Researcher: The target is a response regulator receiver domain-containing protein from Novosphingobium. Both chains are numbered sequentially.

Target sequence: MHIDSHSSGLSALVVDDNGLIALDTREVLIELGFPEVHIAADGGEALARLAHRSYDWALVDGTLKGGDLECVVGRLDEKGIPLVFVCSQPDGSDIAVERDGRLFIARPYGKKNLAALILPSA

Starting nanobody, the first working design: QVQLQESGGGLVQAGGSLRLSCAASAAIERILVMGWYRQAPGKERAAAAAAFRGGFTIAADSVKGRFTISRDNAKNTVYLQMNSLKPEDTAVYYCAATSAGNLRKWYWGQGTQVTVSS

The two are predicted to dock like this:
Amino acid sequence: MHIDSHSSGLSALVVDDNGLIALDTREVLIELGFPEVHIAADGGEALARLAHRSYDWALVDGTLKGGDLECVVGRLDEKGIPLVFVCSQPDGSDIAVERDGRLFIARPYGKKNLAALILPSA
Amino acid sequence: QVQLQESGGGLVQAGGSLRLSCAASAAIERILVMGWYRQAPGKERAAAAAAFRGGFTIAADSVKGRFTISRDNAKNTVYLQMNSLKPEDTAVYYCAATSAGNLRKWYWGQGTQVTVSS
Repeated sequence: MHIDSHSSGLSALVVDDNGLIALDTREVLIELGFPEVHIAADGGEALARLAHRSYDWALVDGTLKGGDLECVVGRLDEKGIPLVFVCSQPDGSDIAVERDGRLFIARPYGKKNLAALILPSA
Repeated sequence: QVQLQESGGGLVQAGGSLRLSCAASAAIERILVMGWYRQAPGKERAAAAAAFRGGFTIAADSVKGRFTISRDNAKNTVYLQMNSLKPEDTAVYYCAATSAGNLRKWYWGQGTQVTVSS
């Protein structure tokens, strides 16, 4: 028997081919308030999930192949899903930065770093 | 229509305590974060403490150990217990909340005054 119970749950998509990083990120997102987190190891898996559902937030590894990255980002934008790019050290020394309307966060990051992306700076 | 309703501010002697409450309107769906920001006279608004829906909390270094934030998800309500208050805690305290549907959109309360006399 399958019971679909998600009355007020928040959901997130993590697109990252490093399984250990993706699992660590999932644990952080659960603690922040996303009880449902799906992991896609590549662009194909991400697009397949996005074909069948939406998410409240997405974290996308910026090292995806260019074509795959563009496709995934395009689908997220179509669905209005906020996203954060995960990369190795954005410009400057900050672990997180906003550029051209997009959010970037550098590895390694923890829950305080992800939380700071959500909190207003004042 | 009020989106965030704050209460509990007031005048208190140094060393005293206050408890702030903020209830969010049911119209704000799936609230990820509720928190408190404060603005002291002549200063910029700064975060005091925030509570995420999943249980994670964060507080400014200046209030750690003295302020405790808690949250009742069923009531869409956040509380700030302020103990060992100091004159430098004097500020307008603003409730703030965002939802997962638009993490860049924040709702703000009108603020409640906390005054700590020496």

Modeller: Every structure and binding effect discussed here is computed, not measured.

Researcher: The first design has four edits: leucine in place of Ile28, tyrosine in place of Phe56, glutamate in place of Ile58 and glutamate in place of Ala100. Ile28, in CDR1, has no steady target contact. In CDR2, Phe56 packs on the target's Leu32, Lys111, Lys112 and Ala115, and its backbone bonds to that of Glu31, while Ile58 lies at the edge near Lys112 and Leu119. Ala100, in CDR3, packs on Leu10 and Asp56. How do these edits alter the way the binder recognises the target?

Modeller: Recognition is predicted to improve, so all four carry forward. Tyr56 keeps Leu32, Lys111 and Ala115 but loses the backbone bond. Glu58 stays at the edge, and Glu100 sits loosely near Ser8 and Asp56. Elsewhere, the binder's Arg30 loses its salt bridge with Asp56. One plausible contributor is Glu58's negative charge near Lys112, but the edits arrive together and none can be credited alone.

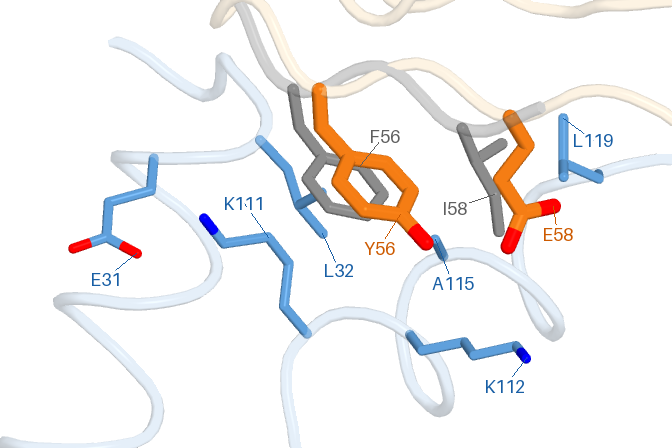
Tyrosine in place of Phe56 and glutamate in place of Ile58, near target residues Glu31, Leu32, Lys111, Lys112, Ala115 and Leu119; the old side chains are gray, the new ones orange and the target's residues blue. The close-ups each come from a single predicted structure, whose polar contacts are dashed; the text counts only contacts that most of the models share.

Researcher: Next, asparagine in place of Thr98, at the start of CDR3. Thr98 has no steady contact with the target. Could this edit weaken the interaction?

Modeller: Unlikely; binding is predicted to stay similar, and the working design is unchanged. Asn98 just reaches the target's Ile118. A small polar side chain probably gains little from brushing a greasy one.

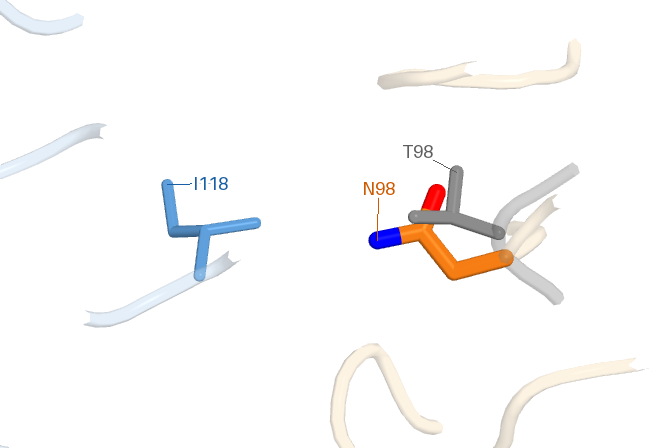
Asparagine in place of Thr98, with the target's Ile118.

Researcher: Now phenylalanine in place of Leu103, in CDR3. In the working design, Leu103 packs on the target's Phe34 and Trp57. Gain, loss, or no real change in binding?

Modeller: A predicted gain, and Phe103 joins the working design. It holds Phe34 and Trp57 and adds Ile118. Since this is the only edit, the gain belongs to it, probably because a larger aromatic side chain covers more of this hydrophobic surface. The CDR2 loop also shifts its bonding: the backbones of Gly55 and Tyr56 now pair with Glu31, while Gly54 loses its backbone bond with Leu32.

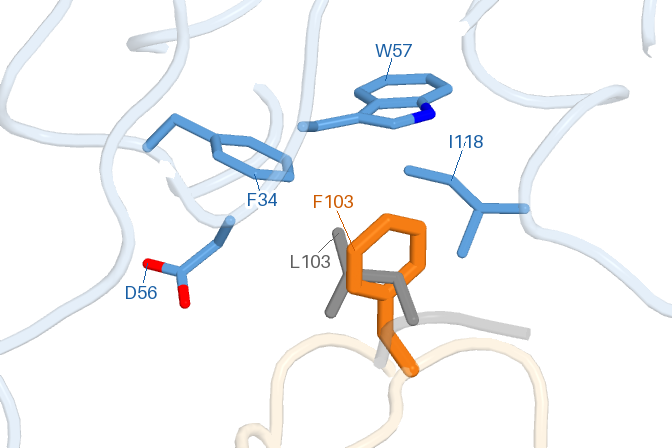
Phenylalanine in place of Leu103, with target residues Phe34, Asp56, Trp57 and Ile118.

Researcher: The next design combines phenylalanine in place of Leu32, lysine in place of Arg53 and asparagine in place of Thr98. The binder's Leu32, in CDR1, packs on the target's Leu10, Gly33, Phe34 and Ile118. Arg53, in CDR2, packs on Gly33, and its side chain bonds to that residue's backbone. Thr98 still touches nothing steadily. Do these edits help, hurt, or make no difference?

Modeller: They are predicted to help, and all three are kept. Phe32 holds every contact Leu32 had and adds the target's own Leu32. Lys53 gives up the bond to Gly33 and only grazes Leu32, Asn98 again brushes Ile118, and Gly54's backbone bond with Leu32 returns. The broader aromatic at 32 is a reasonable explanation, though the design doesn't separate it from the other two edits.

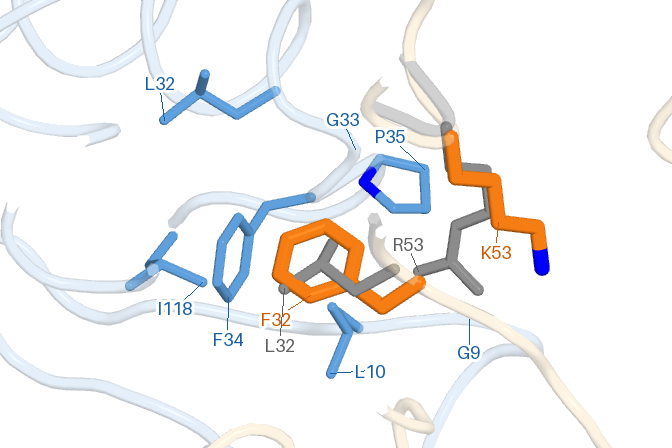
Phenylalanine in place of Leu32 and lysine in place of Arg53, with target residues Gly9, Leu10, Leu32, Gly33, Phe34, Pro35 and Ile118.

Researcher: Consider alanine in place of Val33, leucine in place of Phe103 and valine in place of Lys105. Val33, in CDR1, lightly touches the target's Ile118 and Leu119. Phe103 now packs on Phe34, Asp56, Trp57 and Ile118. Lys105, in CDR3, has no steady contact. In what direction, if any, would these edits move binding?

Modeller: No clear direction; predicted binding stays about where it is, and the working design stands. Ala33 loses its light contacts, Leu103 packs on Leu10 and Phe34 only, and Val105 touches nothing. Meanwhile, the binder's Asp61 forms a salt bridge with Lys112. That new charge pairing may offset the thinner packing, but the combination can't confirm it.

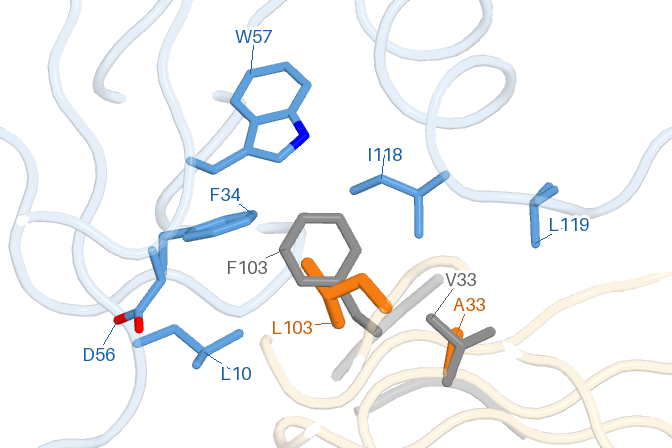
Leucine in place of Phe103 and alanine in place of Val33, with target residues Leu10, Phe34, Asp56, Trp57, Ile118 and Leu119.

Researcher: Take phenylalanine in place of Tyr56 alone. Tyr56 packs on the target's Glu31, Leu32, Lys111 and Ala115, and its backbone bonds to that of Glu31. Does the edit weaken or strengthen binding?

Modeller: It is predicted to weaken it, so Tyr56 stays. Phe56 keeps Leu32, Lys111 and Ala115 but loses both the packing and the backbone bond at Glu31; Gly55's backbone bond there goes too. New contacts from Tyr37, Glu58 and Asp61 evidently don't compensate in the prediction. The likely reason is that tyrosine's hydroxyl suits this partly charged edge better than a bare ring.

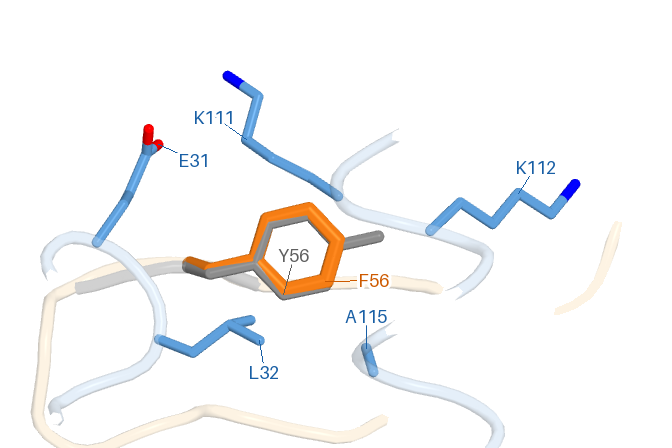
Phenylalanine in place of Tyr56, with target residues Glu31, Leu32, Lys111, Lys112 and Ala115.

Researcher: The next design has aspartate in place of Phe52, leucine in place of Tyr56, tryptophan in place of Glu58 and leucine in place of Phe103. Phe52, in CDR2, packs on the target's Leu32, Ala115, Ile118 and Leu119. Tyr56 holds Glu31 and its neighbours, Glu58 lies near Lys112, Ala115 and Leu119, and Phe103 covers Phe34, Asp56, Trp57 and Ile118. How do these edits alter recognition?

Modeller: Recognition is predicted to worsen greatly, and none is kept. The binder settles in a different place: Asp52 lies near the like-charged Glu27, Leu56 packs on Leu23 and Arg26, Trp58 packs on Gly19 and Leu23, and Leu103 only skims Pro108, Tyr109 and Asn113. A charged side chain is a poor replacement for Phe52 on a greasy surface, which may help explain the move, but four edits share the loss.

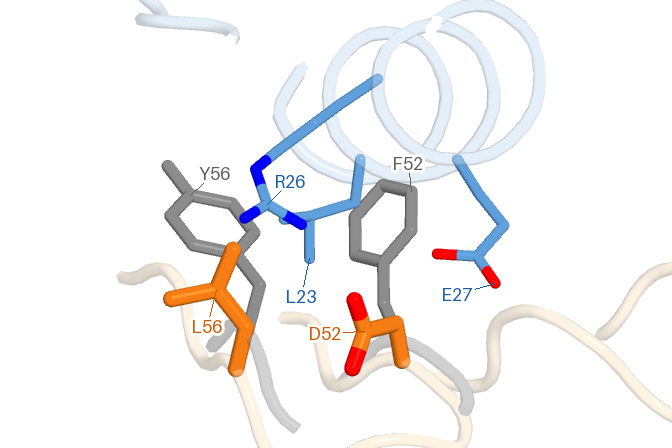
Leucine in place of Tyr56 and aspartate in place of Phe52, with the old binder laid onto the new pose and target residues Leu23, Arg26 and Glu27.

Researcher: Another four: leucine in place of Phe32, leucine in place of Lys53, phenylalanine in place of Tyr56 and leucine in place of Phe103. Phe32 packs on the target's Leu10, Leu32, Gly33, Phe34 and Ile118, and Lys53 only grazes Leu32. Tyr56 and Phe103 have the contacts already described. Could these edits weaken the interaction?

Modeller: Yes, the predicted loss is large, and the working design stays as it was. The binder's Leu32 no longer reaches the target's Leu32, and Leu103 keeps only Phe34 and Trp57. Phe56 loses Glu31, though it keeps its other neighbours and adds Lys112. Leu53 does gain packing on Gly33 and a backbone bond with Leu32. Replacing two aromatics with smaller leucines probably thins the packing, but the shares can't be divided.

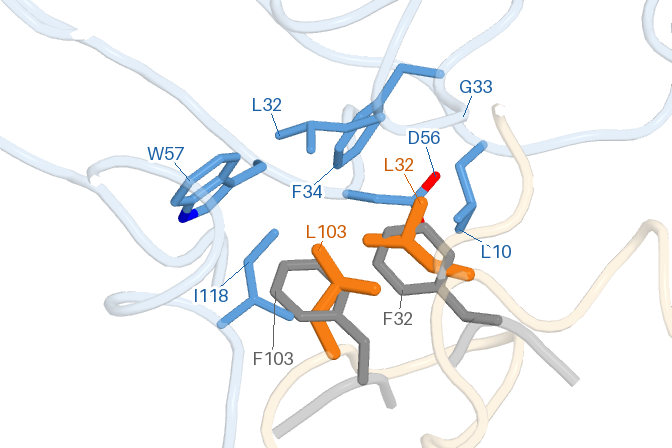
Leucine in place of Phe32 and leucine in place of Phe103, with target residues Leu10, Leu32, Gly33, Phe34, Asp56, Trp57 and Ile118.

Researcher: Say the design carries leucine in place of Phe32, tyrosine in place of Phe52 and leucine in place of Arg104. Phe32 and Phe52 sit on the hydrophobic patch as before, and Arg104, in CDR3, packs on the target's Pro82. Gain, loss, or no real change?

Modeller: A predicted loss; all three are dropped. Leu32 again misses the target's Leu32. Tyr52 loses Ile118, though its side chain now bonds to the backbone of Ala115. Leu104 only skims Pro82 and Leu117. The smaller side chain at 32 may contribute, but this design can't isolate it.

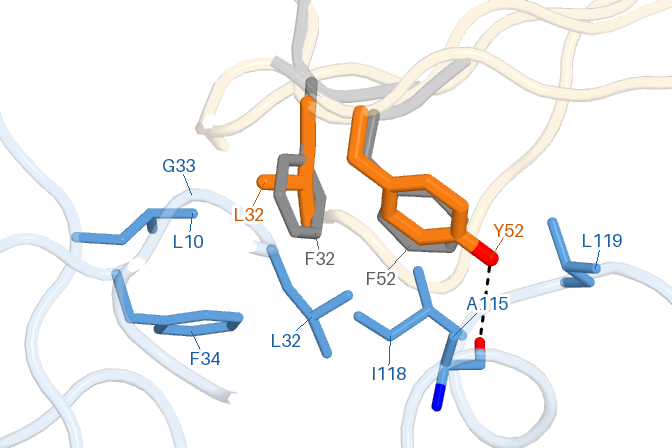
Leucine in place of Phe32 and tyrosine in place of Phe52, with target residues Leu10, Leu32, Gly33, Phe34, Ala115, Ile118 and Leu119.

Researcher: Now tyrosine in place of Gly55, in CDR2. Gly55 has no side chain, and its backbone bonds to that of the target's Glu31. Rate the edit: helps, hurts, or neutral?

Modeller: It is predicted to hurt, so Gly55 stays. Yet Tyr55 keeps the backbone bond and even packs on Glu31, so the contacts don't explain the loss. A bulky side chain in a tight spot may carry a cost they don't show.

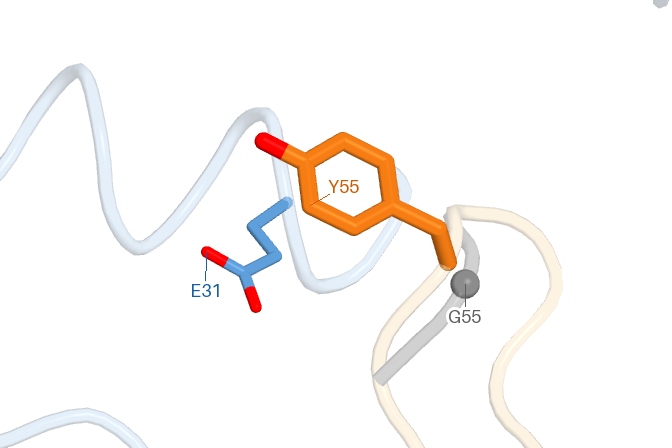
Tyrosine in place of Gly55, with the target's Glu31.

Researcher: Next come tyrosine in place of Phe32, serine in place of Gly54, histidine in place of Tyr56 and glutamine in place of Phe103. Gly54's backbone bonds to that of the target's Leu32; the other three make the contacts already given. In what direction would these edits move binding?

Modeller: Sharply downward, by prediction, and none carries forward. The model can't place this variant reliably, so its new contacts can't be read. Polar glutamine is a weak substitute for an aromatic over Phe34 and Trp57, which may be part of the problem.

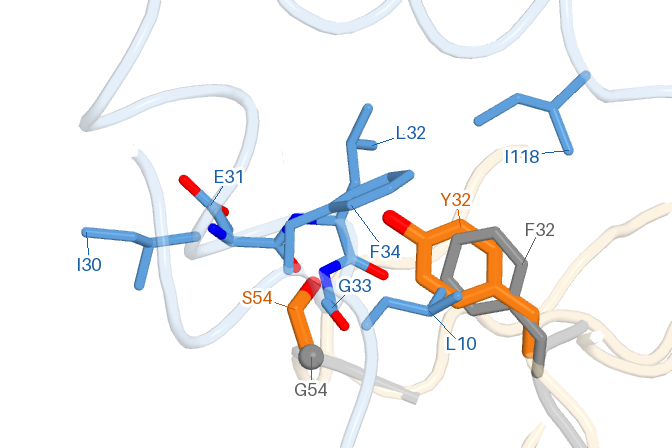
Tyrosine in place of Phe32 and serine in place of Gly54, with the variant laid onto the earlier design's pose and target residues Leu10, Ile30, Glu31, Leu32, Gly33, Phe34 and Ile118.

Researcher: Try aspartate in place of Asn102, in CDR3, where Asn102 has no steady target contact. Does it weaken or strengthen binding?

Modeller: Neither; predicted binding is steady, and the working design keeps Asn102. Asp102 also touches nothing steadily, so its added charge probably has little to act on.

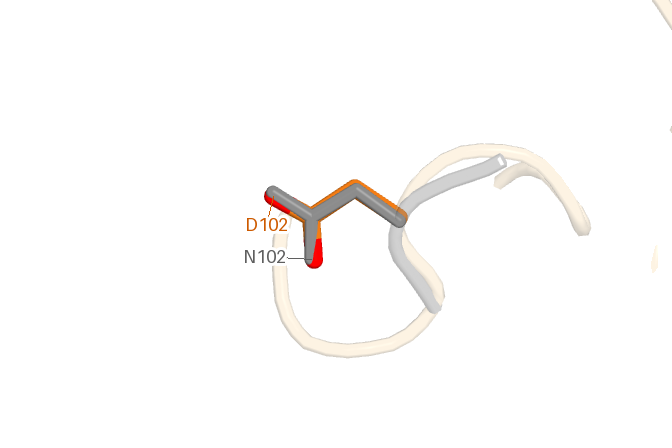
Aspartate in place of Asn102, with no target residue close enough to be drawn.

Researcher: The next design has aspartate in place of Phe32, alanine in place of Gly55 and threonine in place of Tyr56. Phe32 packs among hydrophobic residues, while Gly55 and Tyr56 both bond to Glu31 through their backbones. How do these edits alter recognition?

Modeller: Recognition is predicted to worsen greatly, and the working design is retained. Again no placement is reliable enough to read contacts from. A negative charge among Leu10, Leu32, Phe34 and Ile118 is a likely burden, though the other edits may add to it.

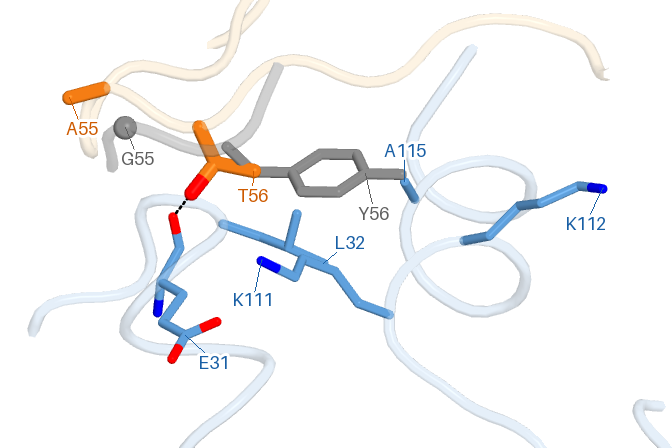
Threonine in place of Tyr56 and alanine in place of Gly55, with target residues Glu31, Leu32, Lys111, Lys112 and Ala115.

Researcher: Consider phenylalanine in place of Tyr56, valine in place of Glu58 and alanine in place of Arg104. Tyr56 holds Glu31, Glu58 lies near Lys112, and Arg104 packs on Pro82. Could these edits weaken the interaction?

Modeller: Yes, with a large predicted loss, so all three are left out. Phe56 loses Glu31, Val58 only skims Leu119, and Ala104 touches nothing steadily. The side-chain bond from the binder's Trp106 to the backbone of Ile118 also disappears. Removing Glu58's negative charge near Lys112 may add to the known cost of Phe56, but the edits aren't separated.

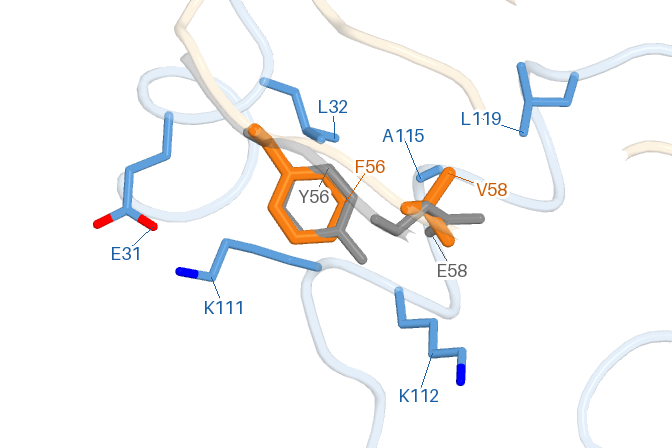
Phenylalanine in place of Tyr56 and valine in place of Glu58, with target residues Glu31, Leu32, Lys111, Lys112, Ala115 and Leu119.

Researcher: Say we combine tryptophan in place of Phe32, leucine in place of Asn98 and leucine in place of Trp106. Asn98 brushes the target's Ile118. Trp106, in CDR3, packs on Leu119 and Pro120, and its side chain bonds to the backbone of Ile118. Gain, loss, or no real change?

Modeller: A large predicted loss, and the working design is unchanged. No reliable placement emerges, so the new contacts stay unknown. Leucine can't make the hydrogen bond that Trp106's side chain makes, which is one plausible cause among three edits.

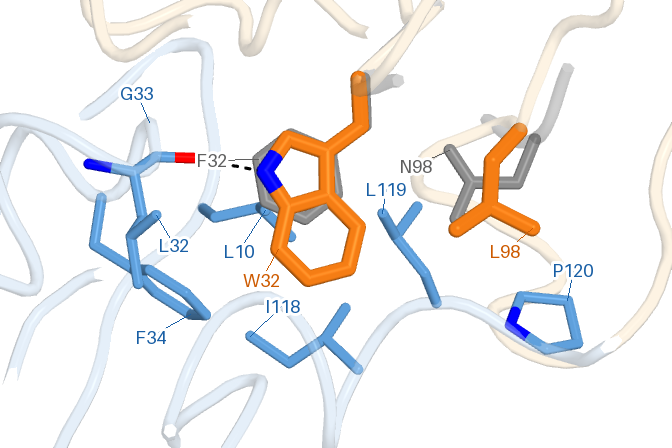
Tryptophan in place of Phe32 and leucine in place of Asn98, with target residues Leu10, Leu32, Gly33, Phe34, Ile118, Leu119 and Pro120.

Researcher: Finally, tyrosine in place of Phe52 alone. Phe52 packs on the target's Leu32, Ala115, Ile118 and Leu119. Rate it: helps, hurts, or neutral?

Modeller: It is predicted to hurt badly, so Phe52 stays. Tyr52 keeps all that packing and adds a side-chain bond to the backbone of Ala115, while Gly55's bond with Glu31 and Trp106's with Ile118 vanish. A polar hydroxyl on a greasy patch may be unwelcome, but the contacts alone don't account for so large a drop.

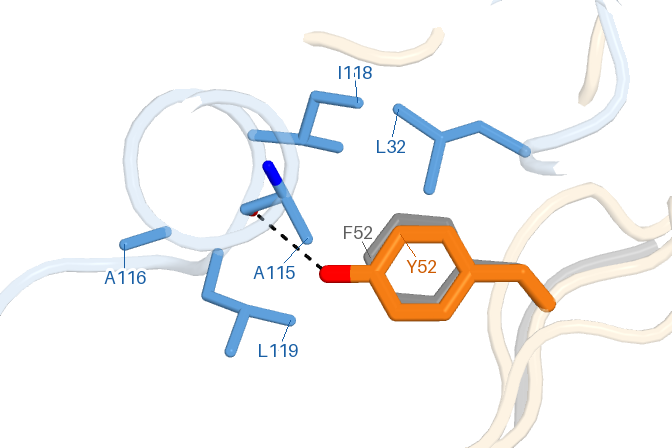
Tyrosine in place of Phe52, with target residues Leu32, Ala115, Ala116, Ile118 and Leu119.

Researcher: Which design stands at the end?

Modeller: The one reached with phenylalanine in place of Leu32, lysine in place of Arg53 and asparagine in place of Thr98, on top of the earlier gains. It is predicted to bind far better than the start.

Final design: QVQLQESGGGLVQAGGSLRLSCAASAALERIFVMGWYRQAPGKERAAAAAAFKGGYTEAADSVKGRFTISRDNAKNTVYLQMNSLKPEDTAVYYCAANSEGNFRKWYWGQGTQVTVSS

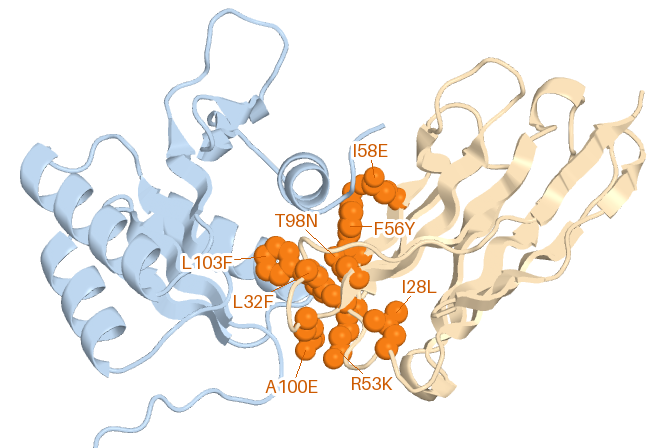
The whole final complex, with the target pale blue, the binder pale orange and the side chains that differ from the start shown as orange spheres.

Researcher: So what does this target want from a binder?

Modeller: The predictions favor large hydrophobic side chains over the patch formed by Leu10, Leu32, Phe34, Trp57, Ile118 and Leu119. At 52, phenylalanine is clearly preferred: tyrosine alone costs a lot. At 103, phenylalanine beats leucine when tested alone, though leucine was tolerated in one combination. At 32, phenylalanine looks best, but every test there came with other edits.

The edge near Glu31 and Lys111 favors tyrosine at 56, since phenylalanine alone is worse. Glycine suits 55, where tyrosine alone hurts. Glutamate at 58, near Lys112, Arg104 on Pro82 and Trp106 by Ile118 and Pro120 all look worth keeping, with less certainty because their replacements were tested only in groups. Positions 98 and 102 matter little when changed alone to asparagine and aspartate.

What to avoid, on these predictions, is charge or added polarity on the greasy patch, and bulk at Gly55.